# Side-chain swaps in a nanobody against a Nocardia ANTAR domain protein

The target is an ANTAR domain-containing protein from Nocardia.

Target sequence: MMTSDETQHIARCVGGDRWVVSWLPGRTLSGQQAVTAMTIAATVSRTEPTEAEWSMLDNMALELGLTAREAVGMVTSEDRDIRQTPRPRRRTLE

Starting nanobody, numbered sequentially rather than by an antibody scheme: EVQLVESGGGVVQPGGSLRLSCAASGFTLSNYVMYWYRQAAGIERELIASIFNTGQTFYVDSVKGRFTISRDNSENTMYLQMNSLRAEDTGLYYCARSGLDDSSTDPGRNAGKTYWGQGTLVTVSS

Co-folded model of the target and the binder:
Amino acid sequence: MMTSDETQHIARCVGGDRWVVSWLPGRTLSGQQAVTAMTIAATVSRTEPTEAEWSMLDNMALELGLTAREAVGMVTSEDRDIRQTPRPRRRTLE
Amino acid sequence: EVQLVESGGGVVQPGGSLRLSCAASGFTLSNYVMYWYRQAAGIERELIASIFNTGQTFYVDSVKGRFTISRDNSENTMYLQMNSLRAEDTGLYYCARSGLDDSSTDPGRNAGKTYWGQGTLVTVSS
């Protein structure tokens, strides 16, 4: 499993170099694509992307077969669902 | 010509530490996403860590807190500091560079075909 403190999205290994990421349900990704997907999620969650970050998002989204706009929209939609389910967080608490 | 050369592997006891190096030539390392993979016998290569051109890093949970990826741009070299080593960390460690650049390769598909080093062997045994 791959997680980040900068986003609540996760990547889960489903065998070999095959991964599933929470904001791309129904897609199986390579490990490099999964890192890219997690990086997009982390970038979108922190602050408004800078011009350099938007350029980086274009390249990253293309690796996943998406436009930057599509990727940001999908991350934001799934991020809202994840954040909407607050409960005692087992993630380390405490 | 793009080349990656790993070094620093060896035999170490459980709980020990090693620092792996990945010397890059033919490109500027800090302009690319760089990865560490490892491969145990009979298993496919697994991603363990990455460092982005911005310096942002990601780790798989099995190594988070124990391994640290870093780079030295003046030496064009990436490192993997491995602490608290366990027997399950035994394997052949590879560095890799992403295929994403301004070349003619399509970066959205098999551009994930990356440049790989030959690997350096890490053996953790008591």

The structures and binding effects here are all model predictions, and experiments might show something different.

1. D102L, in the nanobody's CDR3 loop, is predicted to strengthen binding. The aspartate has no stable contact with the target, whereas the leucine forms a backbone hydrogen bond with target N59, and binder P107 settles against that same asparagine. A leucine side chain cannot hydrogen bond, so the benefit may be indirect, with removal of the charge letting the loop sit closer. The swap enters the parent sequence, the running best against which each variant is compared.

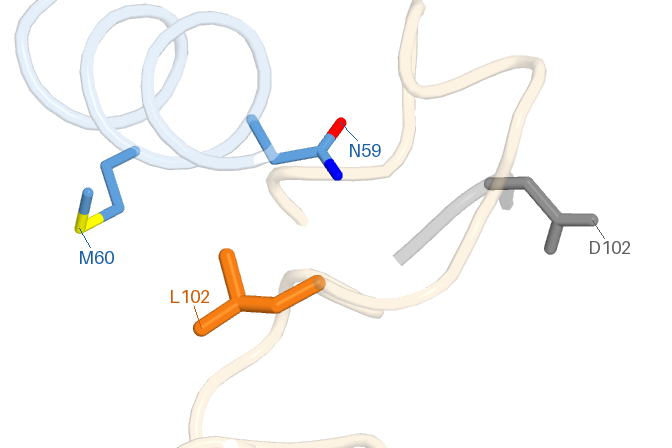
D102L near target N59 and M60, with the old binder laid onto the new pose, the old side chain in gray, the new one in orange and target residues in blue. These views use one predicted model apiece and draw its polar contacts as dashes; a bond that most other predictions lack is treated as absent in the text.

2. With Q56R in CDR2, predicted affinity increases. The glutamine only grazes target T39 and A42, while the longer, positively charged arginine forms a salt bridge with target E6. Elsewhere, binder K64 gains a hydrogen bond to the backbone of target T3, binder T114 meets target Q32, and binder F52 loses contact with target M60. Charge pairing is the simplest explanation for the gain, and R56 is carried forward.

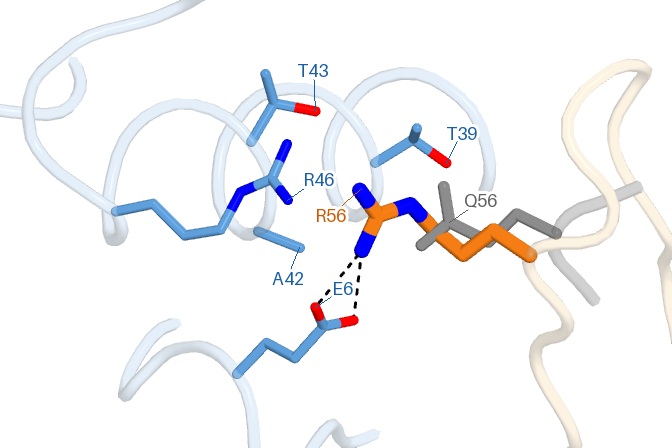
Q56R with target E6, T39, A42, T43 and R46.

3. V33I, in CDR1, leaves predicted binding about the same. Valine brushes target V35, and isoleucine, one carbon larger, extends that light contact to target T36. Binder F52 regains target M60, while binder K64 gives up its bond to target T3. The extra carbon probably buries too little surface to matter, and the parent sequence keeps its valine.

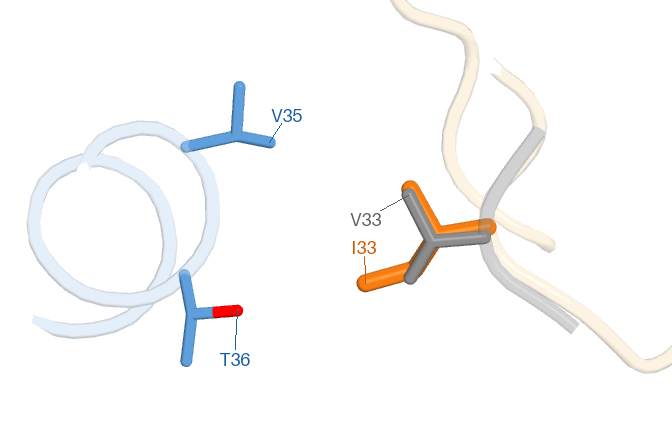
V33I beside target V35 and T36.

4. F52T, in CDR2, comes out ahead in the prediction. The phenylalanine ring lies against target V35 and T39, while the much smaller threonine hardly reaches T39. Binder L47 now contacts target M2 and binder F58 contacts target V35, although the bond from binder K64 to target T3 is lost. One reading is that removing the ring lets the neighboring side chains fit better, so a residue can make contacts and still be too bulky for its place. T52 joins the parent sequence.

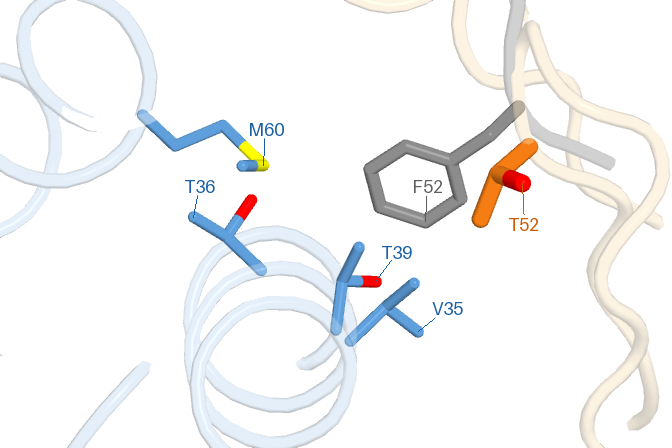
F52T with target V35, T36, T39 and M60.

5. S98G, at the base of CDR3, makes no appreciable difference to predicted affinity. Serine and glycine both sit at the very edge of contact with target Q32, and the rest of the interface holds steady. The serine hydroxyl appears to contribute little here. The parent sequence is unchanged.

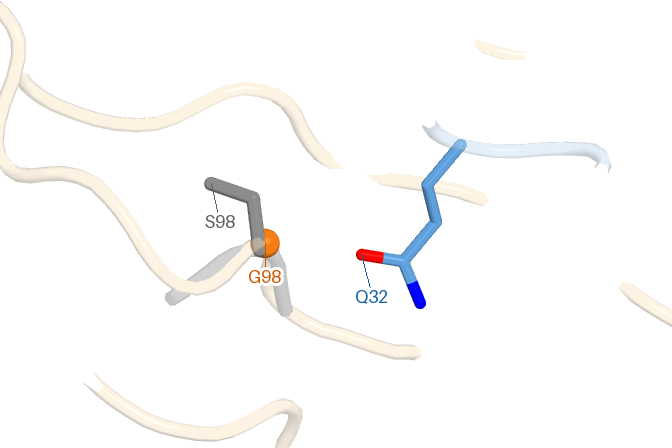
S98G next to target Q32.

6. Making V33I, F58W and S98G together gives a predicted gain. Binder F58 rests against target M2, S4, V35, M38 and T39. Tryptophan keeps S4, M38 and T39, trades M2 and V35 for A42, and adds a hydrogen bond to T39. Its larger ring carries an NH group, which plausibly suits a patch that mixes nonpolar surface with a threonine hydroxyl. Binder I33 and G98 make only glancing contacts, while binder L100 comes up against target E63. Since V33I and S98G are each neutral alone, F58W is the likeliest contributor, but it is not tested by itself and the swaps may act together. All three are carried forward.

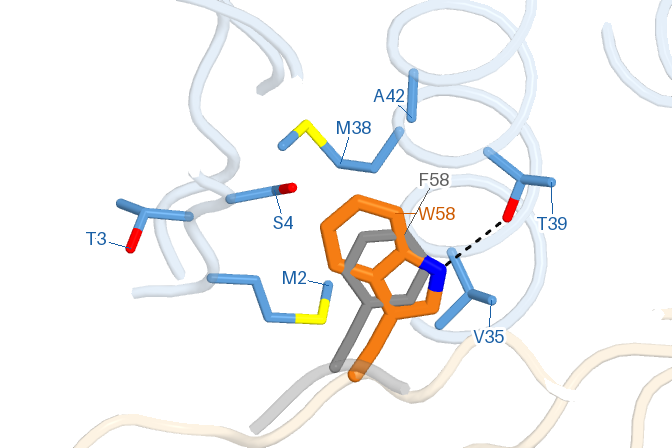
F58W among target M2, T3, S4, V35, M38, T39 and A42.

7. Y35R, in CDR1, is predicted to weaken binding sharply. The tyrosine lies against target Q32 and V35. With arginine, the nanobody cannot be placed reliably on the target, so there are no new contacts to interpret. A flexible, charged side chain is probably a poor substitute for a flat ring over this helix, especially beside the nonpolar valine. Binder Y35 stays.

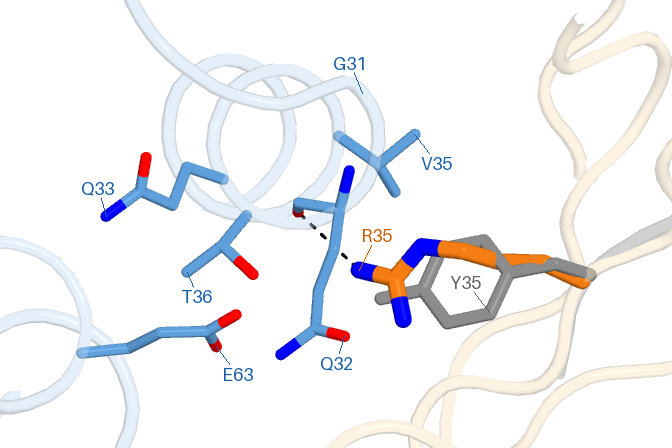
Y35R with target G31, Q32, Q33, V35, T36 and E63.

8. D106S, in CDR3, comes out level with the parent sequence in the prediction. Both side chains only skim target N59, and binder P107 loses its contact with that residue. The negative charge at this position seems neither to help nor to hinder much, and the swap is not kept.

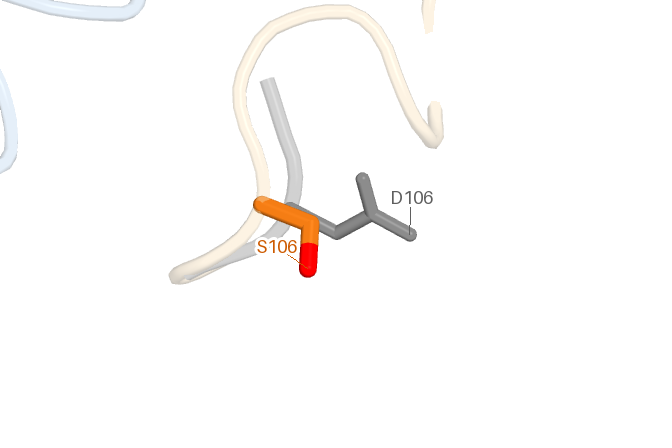
D106S, with no target residue close enough to be drawn.

9. Predicted affinity holds steady with G108Y in CDR3. Glycine scarcely reaches target L62, whereas tyrosine sits firmly against it. A ring on a leucine is a reasonable hydrophobic pairing, but the added contact brings no net benefit, perhaps because the loop also loses the backbone freedom of glycine. The parent sequence retains G108.

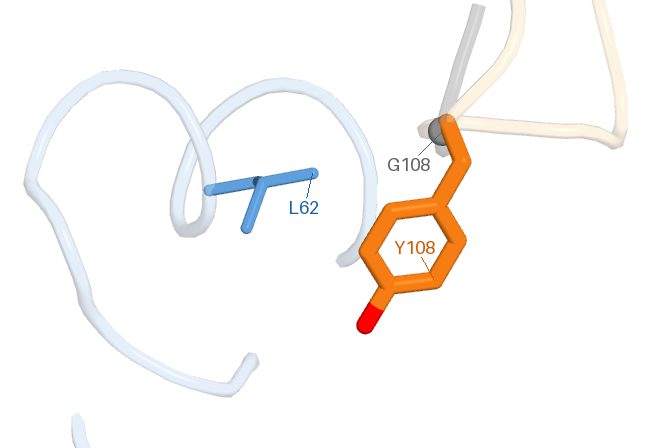
G108Y beside target L62.

10. S104N, also in CDR3, has little effect on predicted binding. The serine's backbone hydrogen bond to target N59 gives way to faint contacts with target S55 and N59. Binder L100 shifts from target E63 to N59, while binder P107 lets go of N59. The loop appears to exchange one arrangement for another of similar value, and the variant is set aside.

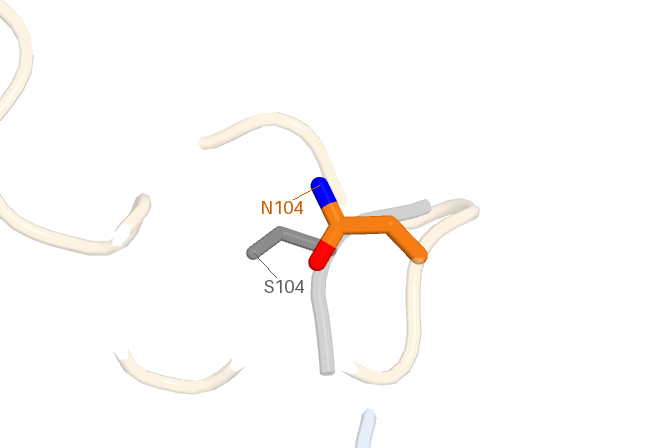
S104N, with no target residue near enough to appear.

11. The CDR3 swap T105L is neutral in the prediction. Threonine has no lasting contact with the target, and leucine only just reaches target S55. Binder W58 picks up target V35 and binder P107 picks up target D58, yet these additions do not change the outcome. The leucine probably remains mostly exposed to water, and T105 stays in the parent sequence.

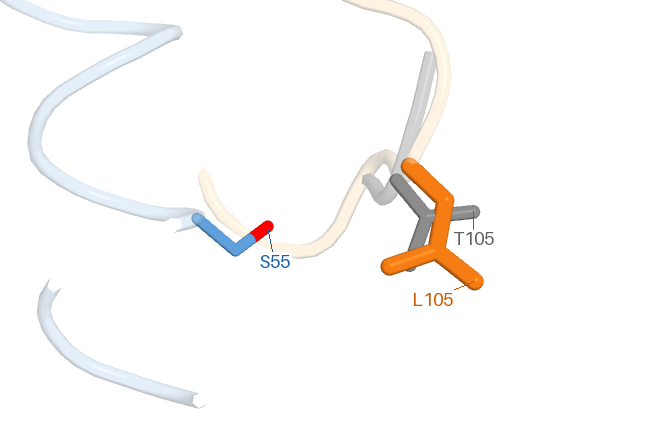
T105L near target S55.

12. With D101H in CDR3, predicted affinity is essentially unchanged. Aspartate and histidine each make only slight contact with target N59. Hydrogen bonds appear elsewhere, from binder R56 to target T43 and from the backbone of binder L102 to target N59. The contacts do not explain why these bring no gain, and the swap is dropped.

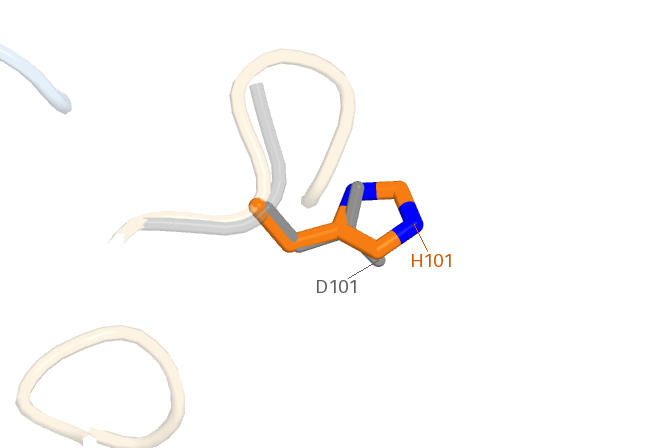
D101H, with no target residue within drawing distance.

13. I33L, in CDR1, produces neither a predicted gain nor a loss. Isoleucine lightly touches target V35 and T36, and leucine does the same with target T36 and E63. Valine, isoleucine and leucine thus behave alike in single swaps, suggesting that this position is too loosely engaged for their shapes to matter. The parent sequence keeps I33.

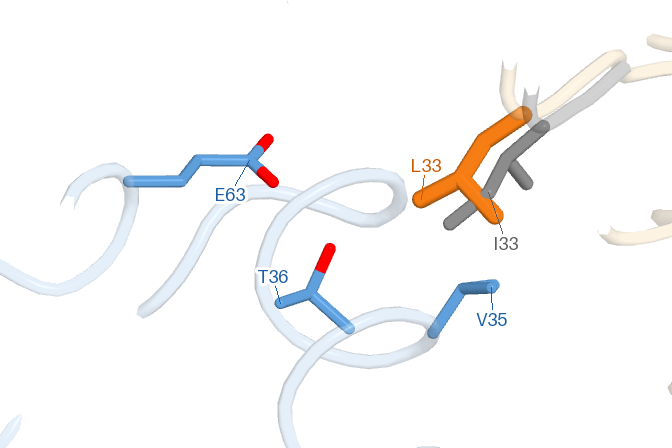
I33L with target V35, T36 and E63.

14. S50V, in CDR2, brings a large predicted loss. Both residues sit against target V35, but with valine in place, binder W58 loses its hydrogen bond to target T39. New contacts from binder R56 to target E6 and from binder L100 to target N59 do not compensate. Pairing valine with valine might look attractive, yet the branched side chain may crowd a space that fits serine and disturb the nearby tryptophan. Binder S50 is retained.

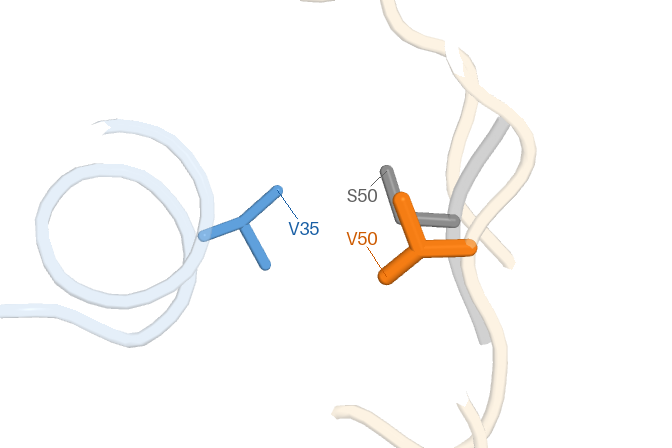
S50V next to target V35.

15. N53D, in CDR2, leaves predicted affinity about where it is. Asparagine and aspartate have nearly the same shape, and each makes only marginal contact with target M56. The new charge probably stays in water, where it has no partner on the target and costs little. The swap is not adopted.

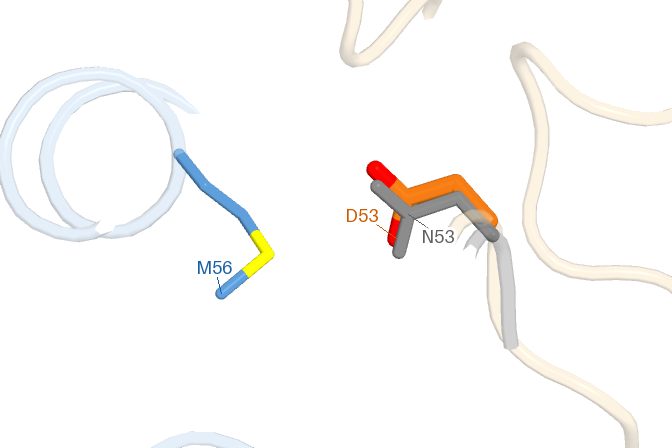
N53D near target M56.

16. The combination of N53I, R56Q and L102W roughly ties with the parent sequence in the prediction. Binder W102 spreads across target M56, N59 and M60, where leucine only grazes the latter two. Meanwhile, binder Q56 gives up the salt bridge to target E6 and the contact with A42, and binder I53 has no consistent partner. A backbone hydrogen bond to target N59 passes from binder S104 to G108, and binder L100 leaves target E63. Tryptophan's fit against the methionines may offset the lost charge pair, but this variant cannot separate the effects. None of the swaps is kept.

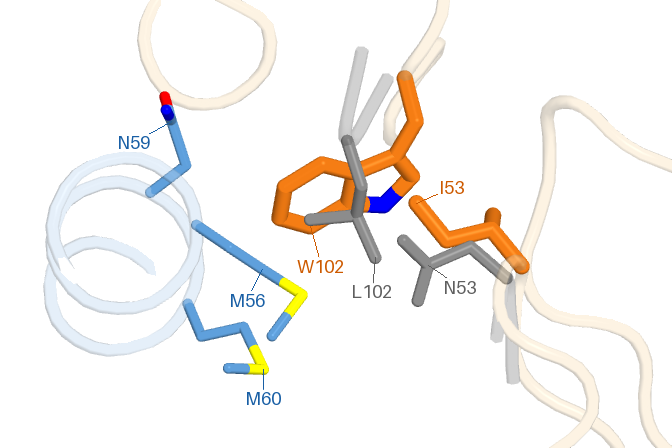
L102W and N53I with target M56, N59 and M60.

17. P107Y, in CDR3, is predicted to bind about as well as the parent sequence. Proline rests on target N59, while tyrosine lies against target S55 and D58 and hydrogen bonds to S55. These interactions may simply repay the loss of proline's contact and rigidity. Binder P107 stays.

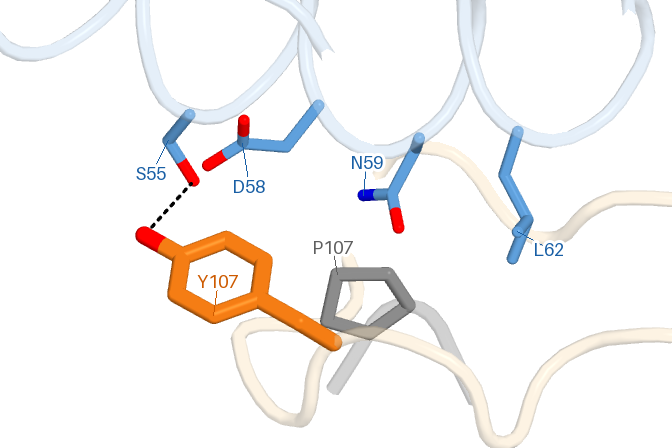
P107Y with target S55, D58, N59 and L62.

The best design overall is variant 6, which carries V33I, F52T, Q56R, F58W, S98G and D102L. It comes out far ahead of the starting nanobody in the prediction, and its interface is modelled with confidence.

Final sequence: EVQLVESGGGVVQPGGSLRLSCAASGFTLSNYIMYWYRQAAGIERELIASITNTGRTWYVDSVKGRFTISRDNSENTMYLQMNSLRAEDTGLYYCARGGLDLSSTDPGRNAGKTYWGQGTLVTVSS

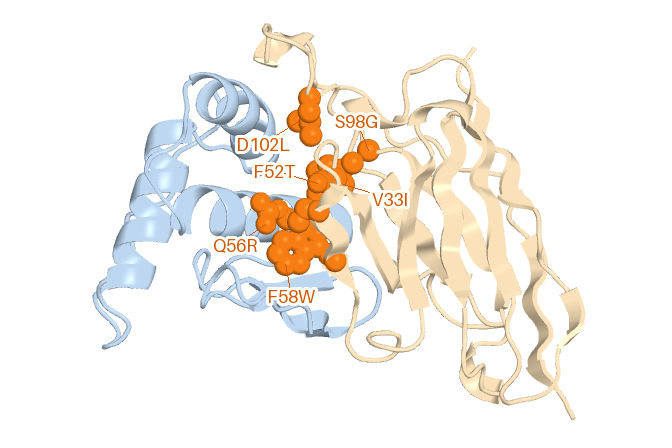
The whole final complex, with the target in pale blue, the binder in pale orange and the side chains that differ from the start as orange spheres.

The predictions favor a binder that fits closely along the target helix from G31 to T43. That means an aromatic ring at binder position 35, over target Q32 and V35, a small serine at position 50, and threonine in preference to phenylalanine at position 52. The best design also places tryptophan at position 58, against target M38, T39 and A42, with a hydrogen bond to T39. At binder position 56, the predictions favor arginine, which can pair with target E6.

The nanobody's framework supplies further contacts, although no variant tests them. Binder Y37 hydrogen bonds to target D17, binder E44 meets target G16, binder L47 and V60 lie against target W19, and binder D61 pairs backbone to backbone with target M1.

CDR3 reaches target N59 through binder S104, P107 and N110, and target Q32 through binder T114. The predictions prefer leucine to aspartate at binder position 102, but the other single swaps in this loop change little, even when they add contacts. The changes to avoid lie opposite target V35, where arginine at binder position 35 or valine at position 50 each causes a large predicted loss.